Mutations in a nanobody against a bacterial inner membrane protein

Target sequence: MFKIAIGGQLNKNEIQDCLIKYGAGKITSDIFTDMDAAMKVKNGSFDYYVGACQSGAGGALAMAYALIGRDKCATIANALAQPSEANISQLIDQGKKAFGFTNDRVENSVKALCTVLLAEK

Starting nanobody: QLQLVESGGGLVQAGGSLRLSCTASGSNDIMGWFRQGPGKEREFVASIRYSRGKIYYADSVKGRFTISRDNAKNTLYLQMNSLKSEDTAVYYCAAYAWSSSGRYLQHWGKGTRVTVSS

This is the structural model for those sequences.
């Protein structure tokens, strides 16, 4: 059972609904402010942080950079690139804990993340 | 503890229709249906959010199944039309709610069996 803290700027309900759709009943989530979501991952209460913003995905990760650490964060999709399961798998193997994407990539990003997480155990 | 009671499962011929119901004992944020066919992993069917009414469907049921909820009765429905043998499964109601301790919890019903014969 994976616990996902939803932060970022936008689309928080859509992210949660997609985590239900693609999580096979094995992924739970809570919606927080971006600061609270980052703190929940920092203190180990939640396994991963996810968040969306309108452009660049950097706004989705601002608090994750500050609280979790830039070396633990990754953008997995934006307007120029769809998410990749292979890339996400590599990022998780590298110890990444926070994933950002633009709001036009929410469903595909969540689907790809769920596929990788469900395969890891 | 949030309780979920499903009903409406049964035997139906292919091309037929069936309506499932699920009554929740308390407040919830999201309700949905999952199913598990013979020899398969549990899969998502449909969900509906209380506050916005946003609805999601699995691709395999889109256009044939309709999820709805009656918030006054705290009851979730799944109208299943144009049923196929592939729809044969145990159908589980799920609900997502905040606990008194501030945790967001997933709750499951015991399931109702749907068998679609050709």
């Amino acid at each position: 059972m994976f616990k996902i803290a939803i932060g970022g700027q936008l689309n928080k309900n859509e992210i949660q609904d997609c985590l239900i759709k693609y999580g096979a009943g094995k992924i739970t989530s809570d919606i927080f402010t971006d600061m609270d979501a980052a703190m929940k991952v920092k203190n180990g209460s939640f396994d991963y942080y996810v968040g969306a913003c309108q452009s660049g995905a950097g706004g989705a990760l601002a608090m994750a950079y500050a609280l979790i650490g830039r070396d633990k964060c990754a953008t997995i999709a934006n307007a120029l690139a769809q998410p990749s399961e292979a890339n996400i798998s590599q990022l998780i193997d590298q110890g990444k804990k926070a994933f950002g994407f633009t709001n036009d990539r929410v469903e595909n990003s969540v689907k790809a993340l769920c596929t990788v997480l469900l395969a890891e155990k | 503890q949030l309780q979920l009671v499903e009903s409406g499962g049964g035997l139906v011929q292919a091309g037929g229709s069936l309506r499932l119901s699920c009554t929740a004992s308390g407040s919830n944020d999201i309700m949905g249906w999952f199913r598990q066919g013979p020899g398969k992993e549990r899969e998502f069917v449909a969900s509906i959010r209380y506050s916005r009414g946003k609805i999601y469907y699995a691709d395999s049921v889109k256009g044939r199944f309709t999820i709805s909820r009656d918030n006054a009765k705290n009851t979730l429905y799944l109208q299943m039309n144009s049923l196929k043998s592939e729809d044969t499964a145990v159908y589980y109601c799920a609900a997502y709610a905040w606990s008194s301790s501030g945790r967001y919890l997933q709750h499951w019903g015991k399931g109702t069996r749907v068998t679609v014969s050709s």

The target was a bacterial inner membrane protein, possibly a single domain of it. Every structure and binding outcome here came from a prediction model, and none was measured in an assay. Residues are numbered sequentially along each chain, not by an antibody scheme.

The site covered a target helix from N13 to K21, a loop at A24 to K26 and a strand from T28 to I31. In the starting binder, R49 hydrogen-bonded to target Q16 and the N13 backbone and formed a salt bridge with D17. Binder I30, F44 and Y96 surrounded target I20, while binder Y56 and Y57 met target K21. Binder F34 and W108 covered the loop, and W98 and Y104 reached the strand. Each round began from the best design so far, called the parent.

Round 1 tested Y56→R/Y96→H. Binder Y56 had rested against target D17 and K21, and Y96 against target I20. With both mutations in place, the binder was predicted to underperform the parent, and they were dropped. The model could not place the variant reliably. Losing either tyrosine's packing may have been responsible.

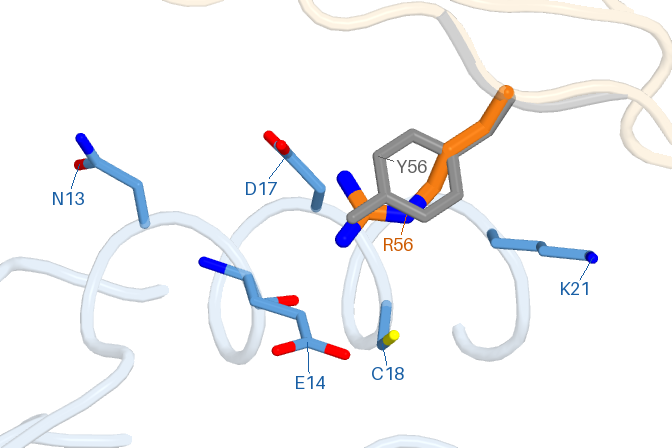
Y56→R, overlaid on the parent's pose near target D17 and K21, with the old side chain gray, the new one orange and target residues blue. In every panel, a dashed line is a polar contact in that particular model; only those that persist from model to model count as bonds in the text.

Round 2 tested R52→Y, where the arginine had only grazed target N13 and E14. The variant was a keeper, predicted to bind better, and became the parent. Y52 lay against target N13 and hydrogen-bonded to it. The gain may have come from that contact or simply from removing a long, charged side chain that had found no firm partner.

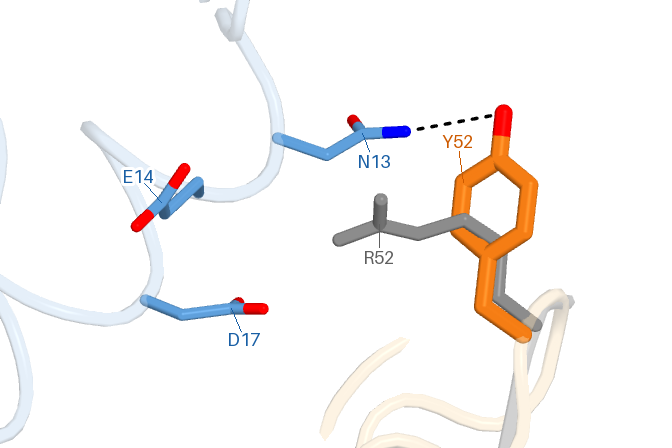
R52→Y beside target N13, E14 and D17.

Round 3 tested Y56→L/L105→Y. Binder Y56 had covered target D17 and K21, while L105 had no lasting contact. In silico, affinity declined relative to the parent, which was retained. L56 still met the same two residues, and Y105 did not engage the target. A flat ring may cover this helix better than leucine does, but the cost could also have arisen at position 105.

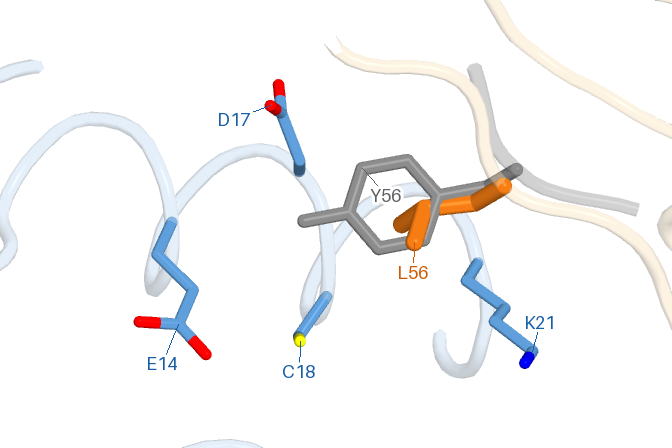
Y56→L beside target E14, D17, C18 and K21.

Round 4 tested K54→V/Y56→W. Binder K54 had brushed target D17, and Y56 had leaned on target D17 and K21. Per the model, the pair probably left recognition intact, and the parent stayed. V54 remained marginal. W56 spread over target E14, D17, C18, K21 and E107 and hydrogen-bonded to D17, while binder Y52 lost its bond to target N13. The wider footprint brought no net benefit.

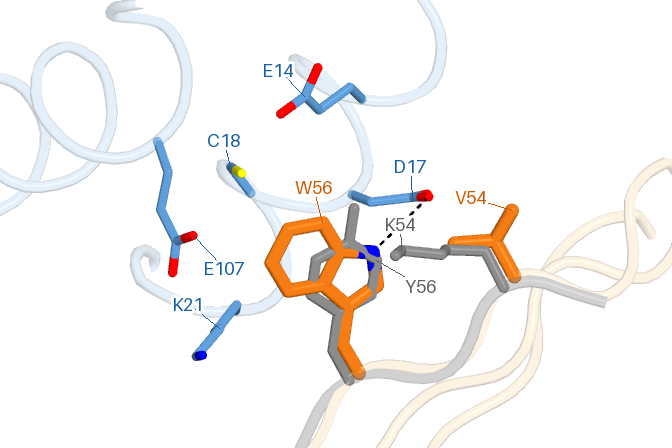
K54→V/Y56→W among target E14, D17, C18, K21 and E107.

Round 5 tested R49→N. The arginine had hydrogen-bonded to target N13 and Q16 and paired with the charge of D17. With N49 in place, the binder fell far behind the parent in the prediction and was discarded. No dependable pose emerged. Asparagine, short and neutral, presumably could neither span those three residues nor replace the salt bridge.

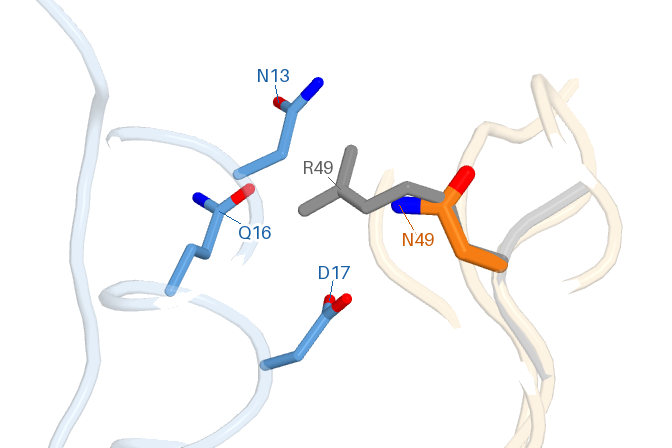
R49→N, overlaid on the parent's pose near target N13, Q16 and D17.

Round 6 tested Y52→T/Y56→R. Binder Y52 had bonded to target N13, and Y56 had lain across target D17 and K21. The variant was dropped, with weaker predicted binding. T52 hardly reached N13, and binder R49 lost its bond to that residue's backbone. R56 kept the tyrosine's neighbours and added a salt bridge to target E107, which apparently did not offset the cost of the pair.

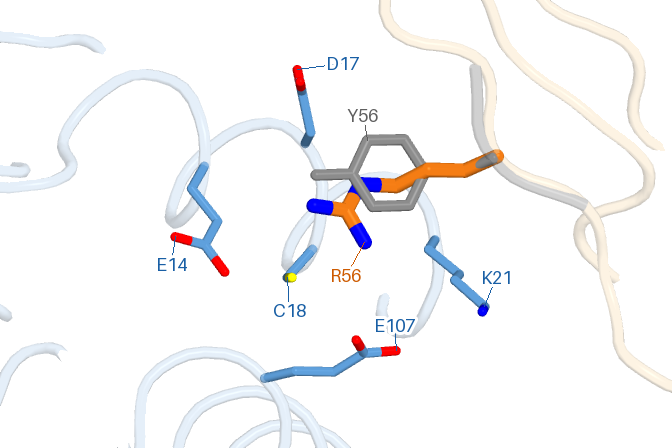
Y56→R beside target D17, K21 and E107.

Round 7 tested S51→D/Y52→T. Binder S51 had no stable contact, whereas Y52 had held target N13. In silico, affinity declined steeply, and the parent was kept. The variant's placement was uncertain. A new carboxylate may have been unwelcome near a target helix bearing E14 and D17, though neither mutation was tested alone.

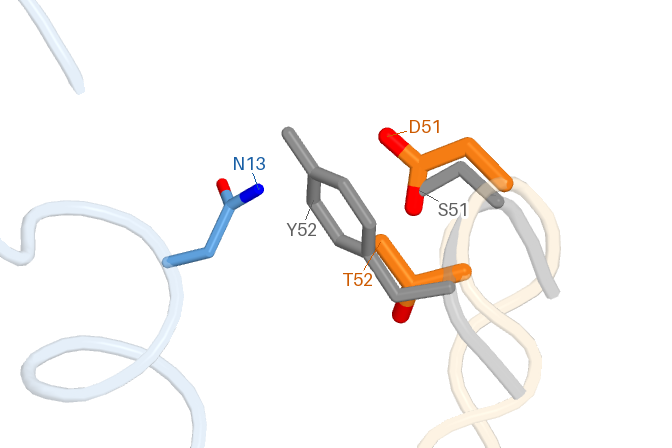
S51→D/Y52→T near target N13.

Round 8 tested Y104→H/Q106→N. Binder Y104 had touched target Q16 and made a backbone hydrogen bond to D30, while Q106 had skimmed target M1, G25 and T28. Per the model, recognition was probably unchanged, so the parent stood. H104 lost the Q16 contact but kept the backbone bond, which does not require a particular side chain. N106 grazed only target T28.

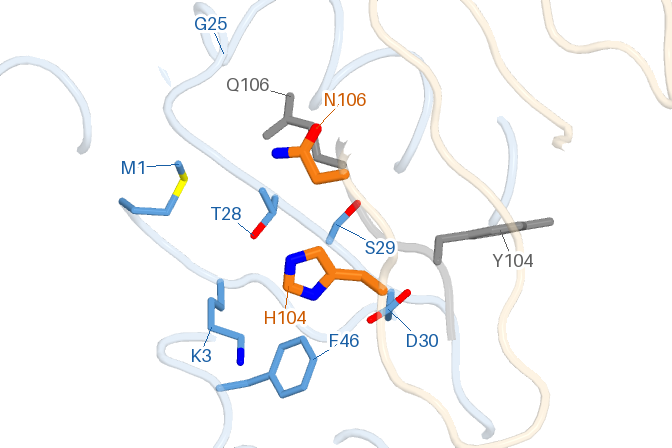
Y104→H/Q106→N near target M1, G25, T28 and D30.

Round 9 tested I30→M/Y96→L. Both binder residues had pressed against target I20, and I30 also against Q16. With these mutations, the binder was predicted to underperform the parent by a wide margin and was set aside. It had no trustworthy pose. Both replacements were hydrophobic, which suggested that shape mattered around I20 as well as nonpolar character.

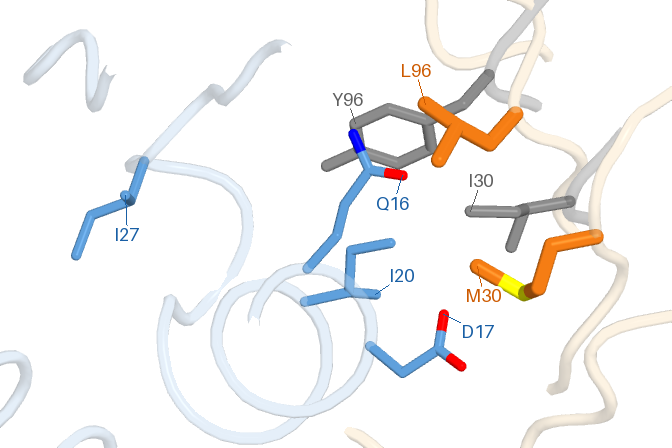
I30→M/Y96→L near target Q16, D17, I20 and I27.

Round 10 tested W98→Y. The tryptophan had touched target D30 in the starting design but had no persistent contact in this parent. The variant was a keeper, predicted to bind far better, and became the parent. Y98 hydrogen-bonded to target D30, although binder Y52 lost its bond to target N13. The tyrosine hydroxyl probably offered the carboxylate a donor where the indole could not place one.

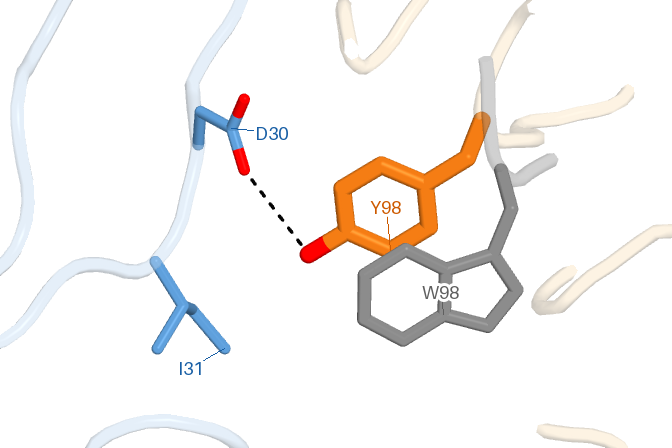
W98→Y beside target D30 and I31.

Round 11 tested Q106→T, where the glutamine had made glancing contact with target M1, G25 and T28. In silico, affinity fell far below the parent's, and the mutation was rejected. T106 brushed only T28. So had N106 in round 8, and the contacts therefore did not explain the loss. Threonine's branching close to the backbone may have disturbed the binder's loop.

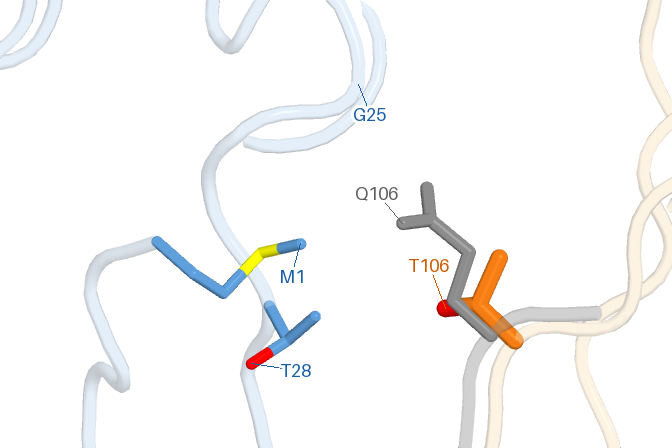
Q106→T near target M1, G25 and T28.

Round 12 tested R49→Q/Y52→W. Binder R49 had linked target N13, Q16 and D17, while Y52 now only grazed N13. Per the model, the pair probably impaired recognition severely, and it was not kept. The model did not settle on a pose. Glutamine can donate hydrogen bonds but has no charge, so the result fitted round 5, although the bulky W52 may have contributed.

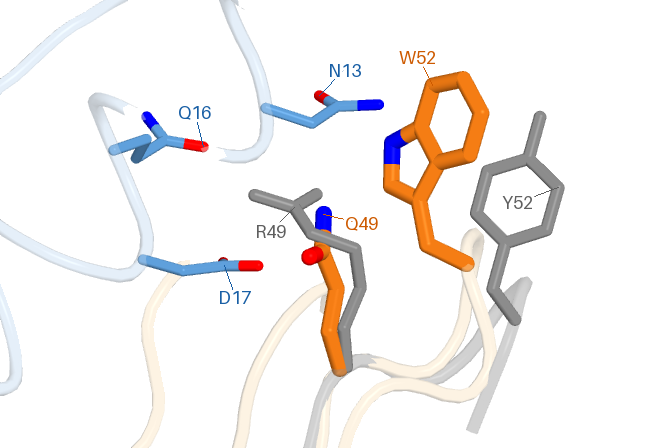
R49→Q/Y52→W, overlaid on the parent's pose near target N13, Q16 and D17.

Round 13 tested R49→N/Y98→V. Binder R49 had engaged target N13, Q16 and D17, and Y98 had bonded to target D30. With both replaced, the binder was predicted to do far worse than the parent, which remained. No reliable complex was obtained. R49→N had already been very costly alone, so little could be learned about valine at 98.

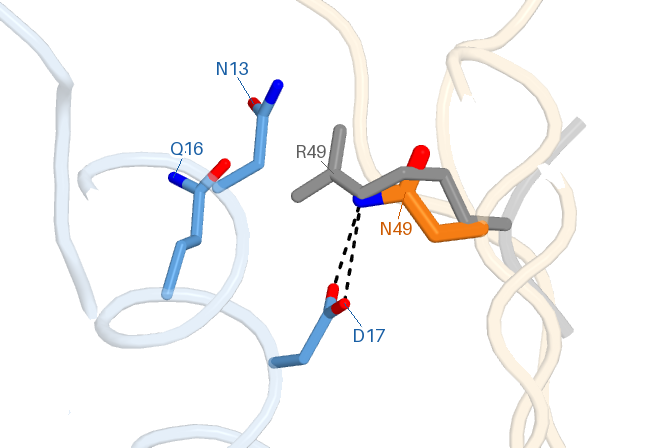
R49→N near target N13, Q16 and D17.

Round 14 tested D29→E/S99→T. Binder D29 had lightly touched target Q16, and S99 had no regular partner. The variant was a drop, expected to bind less well. Neither new residue held a target contact, which left the decline without a clear explanation at the interface.

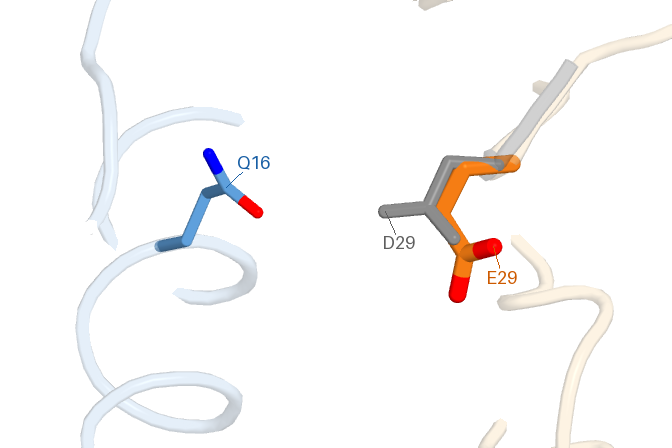
D29→E near target Q16.

Round 15 tested R49→K. The arginine had formed hydrogen bonds to target N13 and Q16 and a salt bridge to D17. In silico, affinity declined sharply, and the parent was retained. K49 kept the salt bridge but none of those hydrogen bonds, and binder Y104 lost its packing against target D30. Charge alone seemed insufficient, probably because arginine's broad guanidinium group can serve several partners at once.

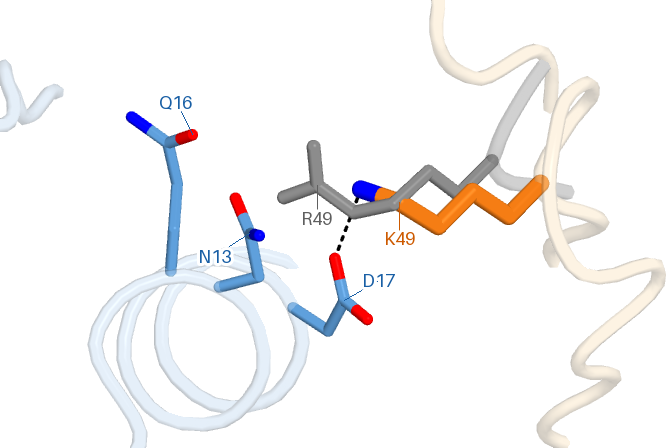
R49→K beside target N13, Q16 and D17.

Round 16 tested Y104→L. The tyrosine had rested on target Q16 and D30, with a backbone hydrogen bond to D30. Per the model, leucine probably left recognition intact, and the parent was unchanged. L104 kept the Q16 contact and the backbone bond. Binder R103 now packed against target D30, perhaps standing in for the ring, while R49 lost its bond to the target N13 backbone.

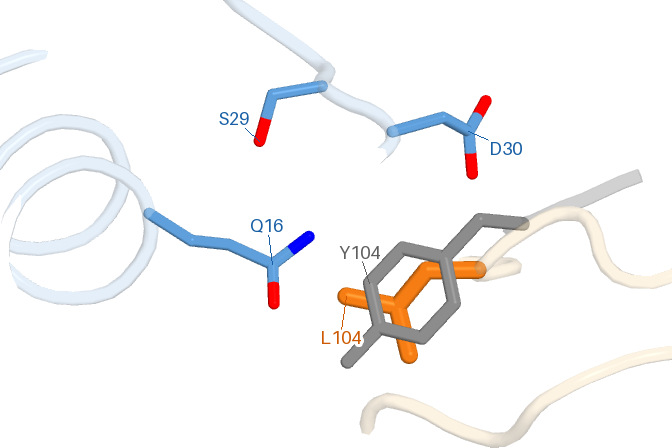
Y104→L beside target Q16, S29 and D30.

Round 17 tested Y50→W/Y104→F. Binder Y50 had no sustained contact, and Y104 had met target Q16 and D30. With the pair in place, the binder matched the parent in the prediction and did not replace it. W50 found no target partner, and F104 retained the Q16 contact and backbone bond to D30. The hydroxyl at 104 again appeared dispensable.

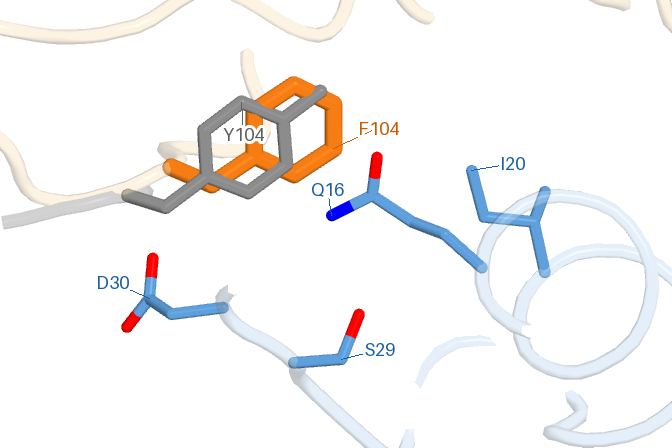
Y104→F beside target Q16, I20, S29 and D30.

Round 18 tested N28→A/Y52→S. Binder N28 had no stable contact, and Y52 had just reached target N13. The variant was a keeper, with stronger predicted binding, and became the parent. Neither new residue engaged the target, but binder Y98 gained packing against target D30, and binder R103 no longer sat near the like charge of target K3. The smaller side chains may have let the loops settle differently, though neither could be credited alone.

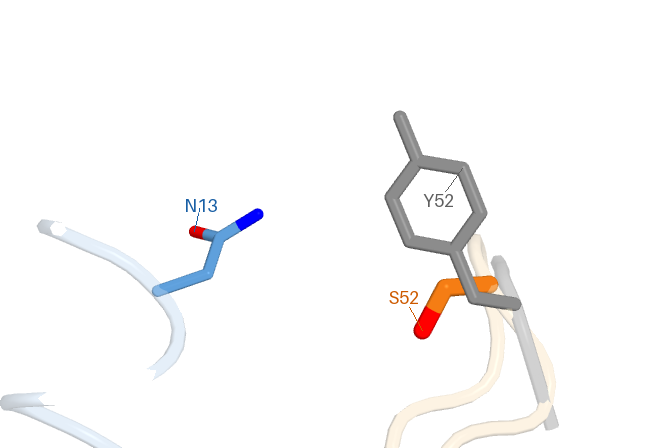
Y52→S near target N13.

Round 19 tested Q106→Y, where the glutamine had skimmed target G25 and T28. In silico, affinity was on par with the parent, which was kept. Y106 lay against target I20 and G25, and binder Y96 gained contacts with target Q16 and T28 and a hydrogen bond to the S29 backbone. However, binder Y98 lost its hold on target D30, and Y104 left target Q16. Gains and losses apparently cancelled.

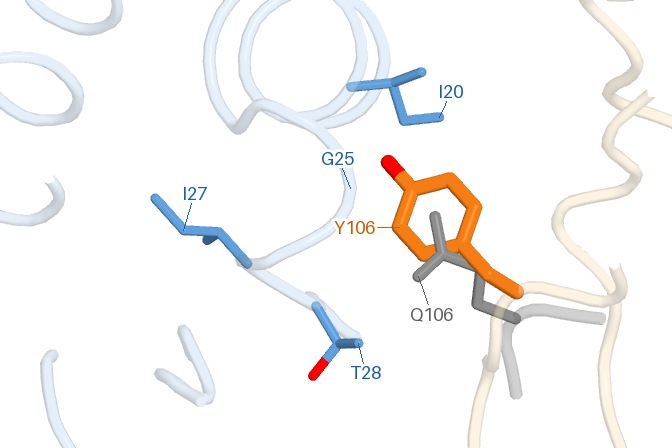
Q106→Y beside target I20, G25, I27 and T28.

The best design of the series was the round 18 variant, which differed from the start by N28→A/R52→S/W98→Y and was predicted to bind far better, with a confidently modelled interface.

Its sequence: QLQLVESGGGLVQAGGSLRLSCTASGSADIMGWFRQGPGKEREFVASIRYSSGKIYYADSVKGRFTISRDNAKNTLYLQMNSLKSEDTAVYYCAAYAYSSSGRYLQHWGKGTRVTVSS

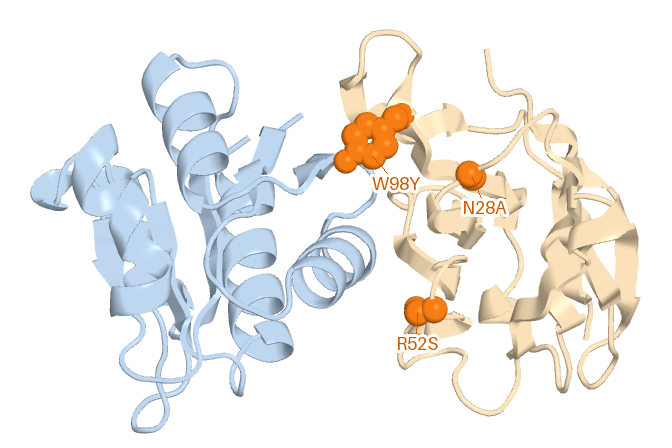
The whole final complex, with the target pale blue, the binder pale orange and the side chains that differ from the start as orange spheres.

Against this target, the predictions favored a polar anchor on both the helix and the strand. Arginine at binder position 49 joined target N13, Q16 and D17, and even lysine could not substitute. Tyrosine at 98 supplied a hydrogen bond to target D30. Between them, binder I30, F44 and Y96 enclosed target I20, and an aromatic residue at 56 covered target D17 and K21. At the target loop, binder F34 and W108 provided packing and E41 paired with target K26, though these three were never varied.

Binder position 104 accepted histidine, leucine or phenylalanine, each keeping the backbone bond to target D30, and positions 28 and 52 did well with small side chains when changed together. The predictions argued against replacing R49 or putting threonine at 106. Less directly, since these mutations came in pairs, they also disfavored reshaping I30 and Y96, losing the ring at 56, S51→D/Y52→T and D29→E/S99→T. Extra contacts from larger rings at 56 and 106 came with lost bonds elsewhere and gave no predicted gain.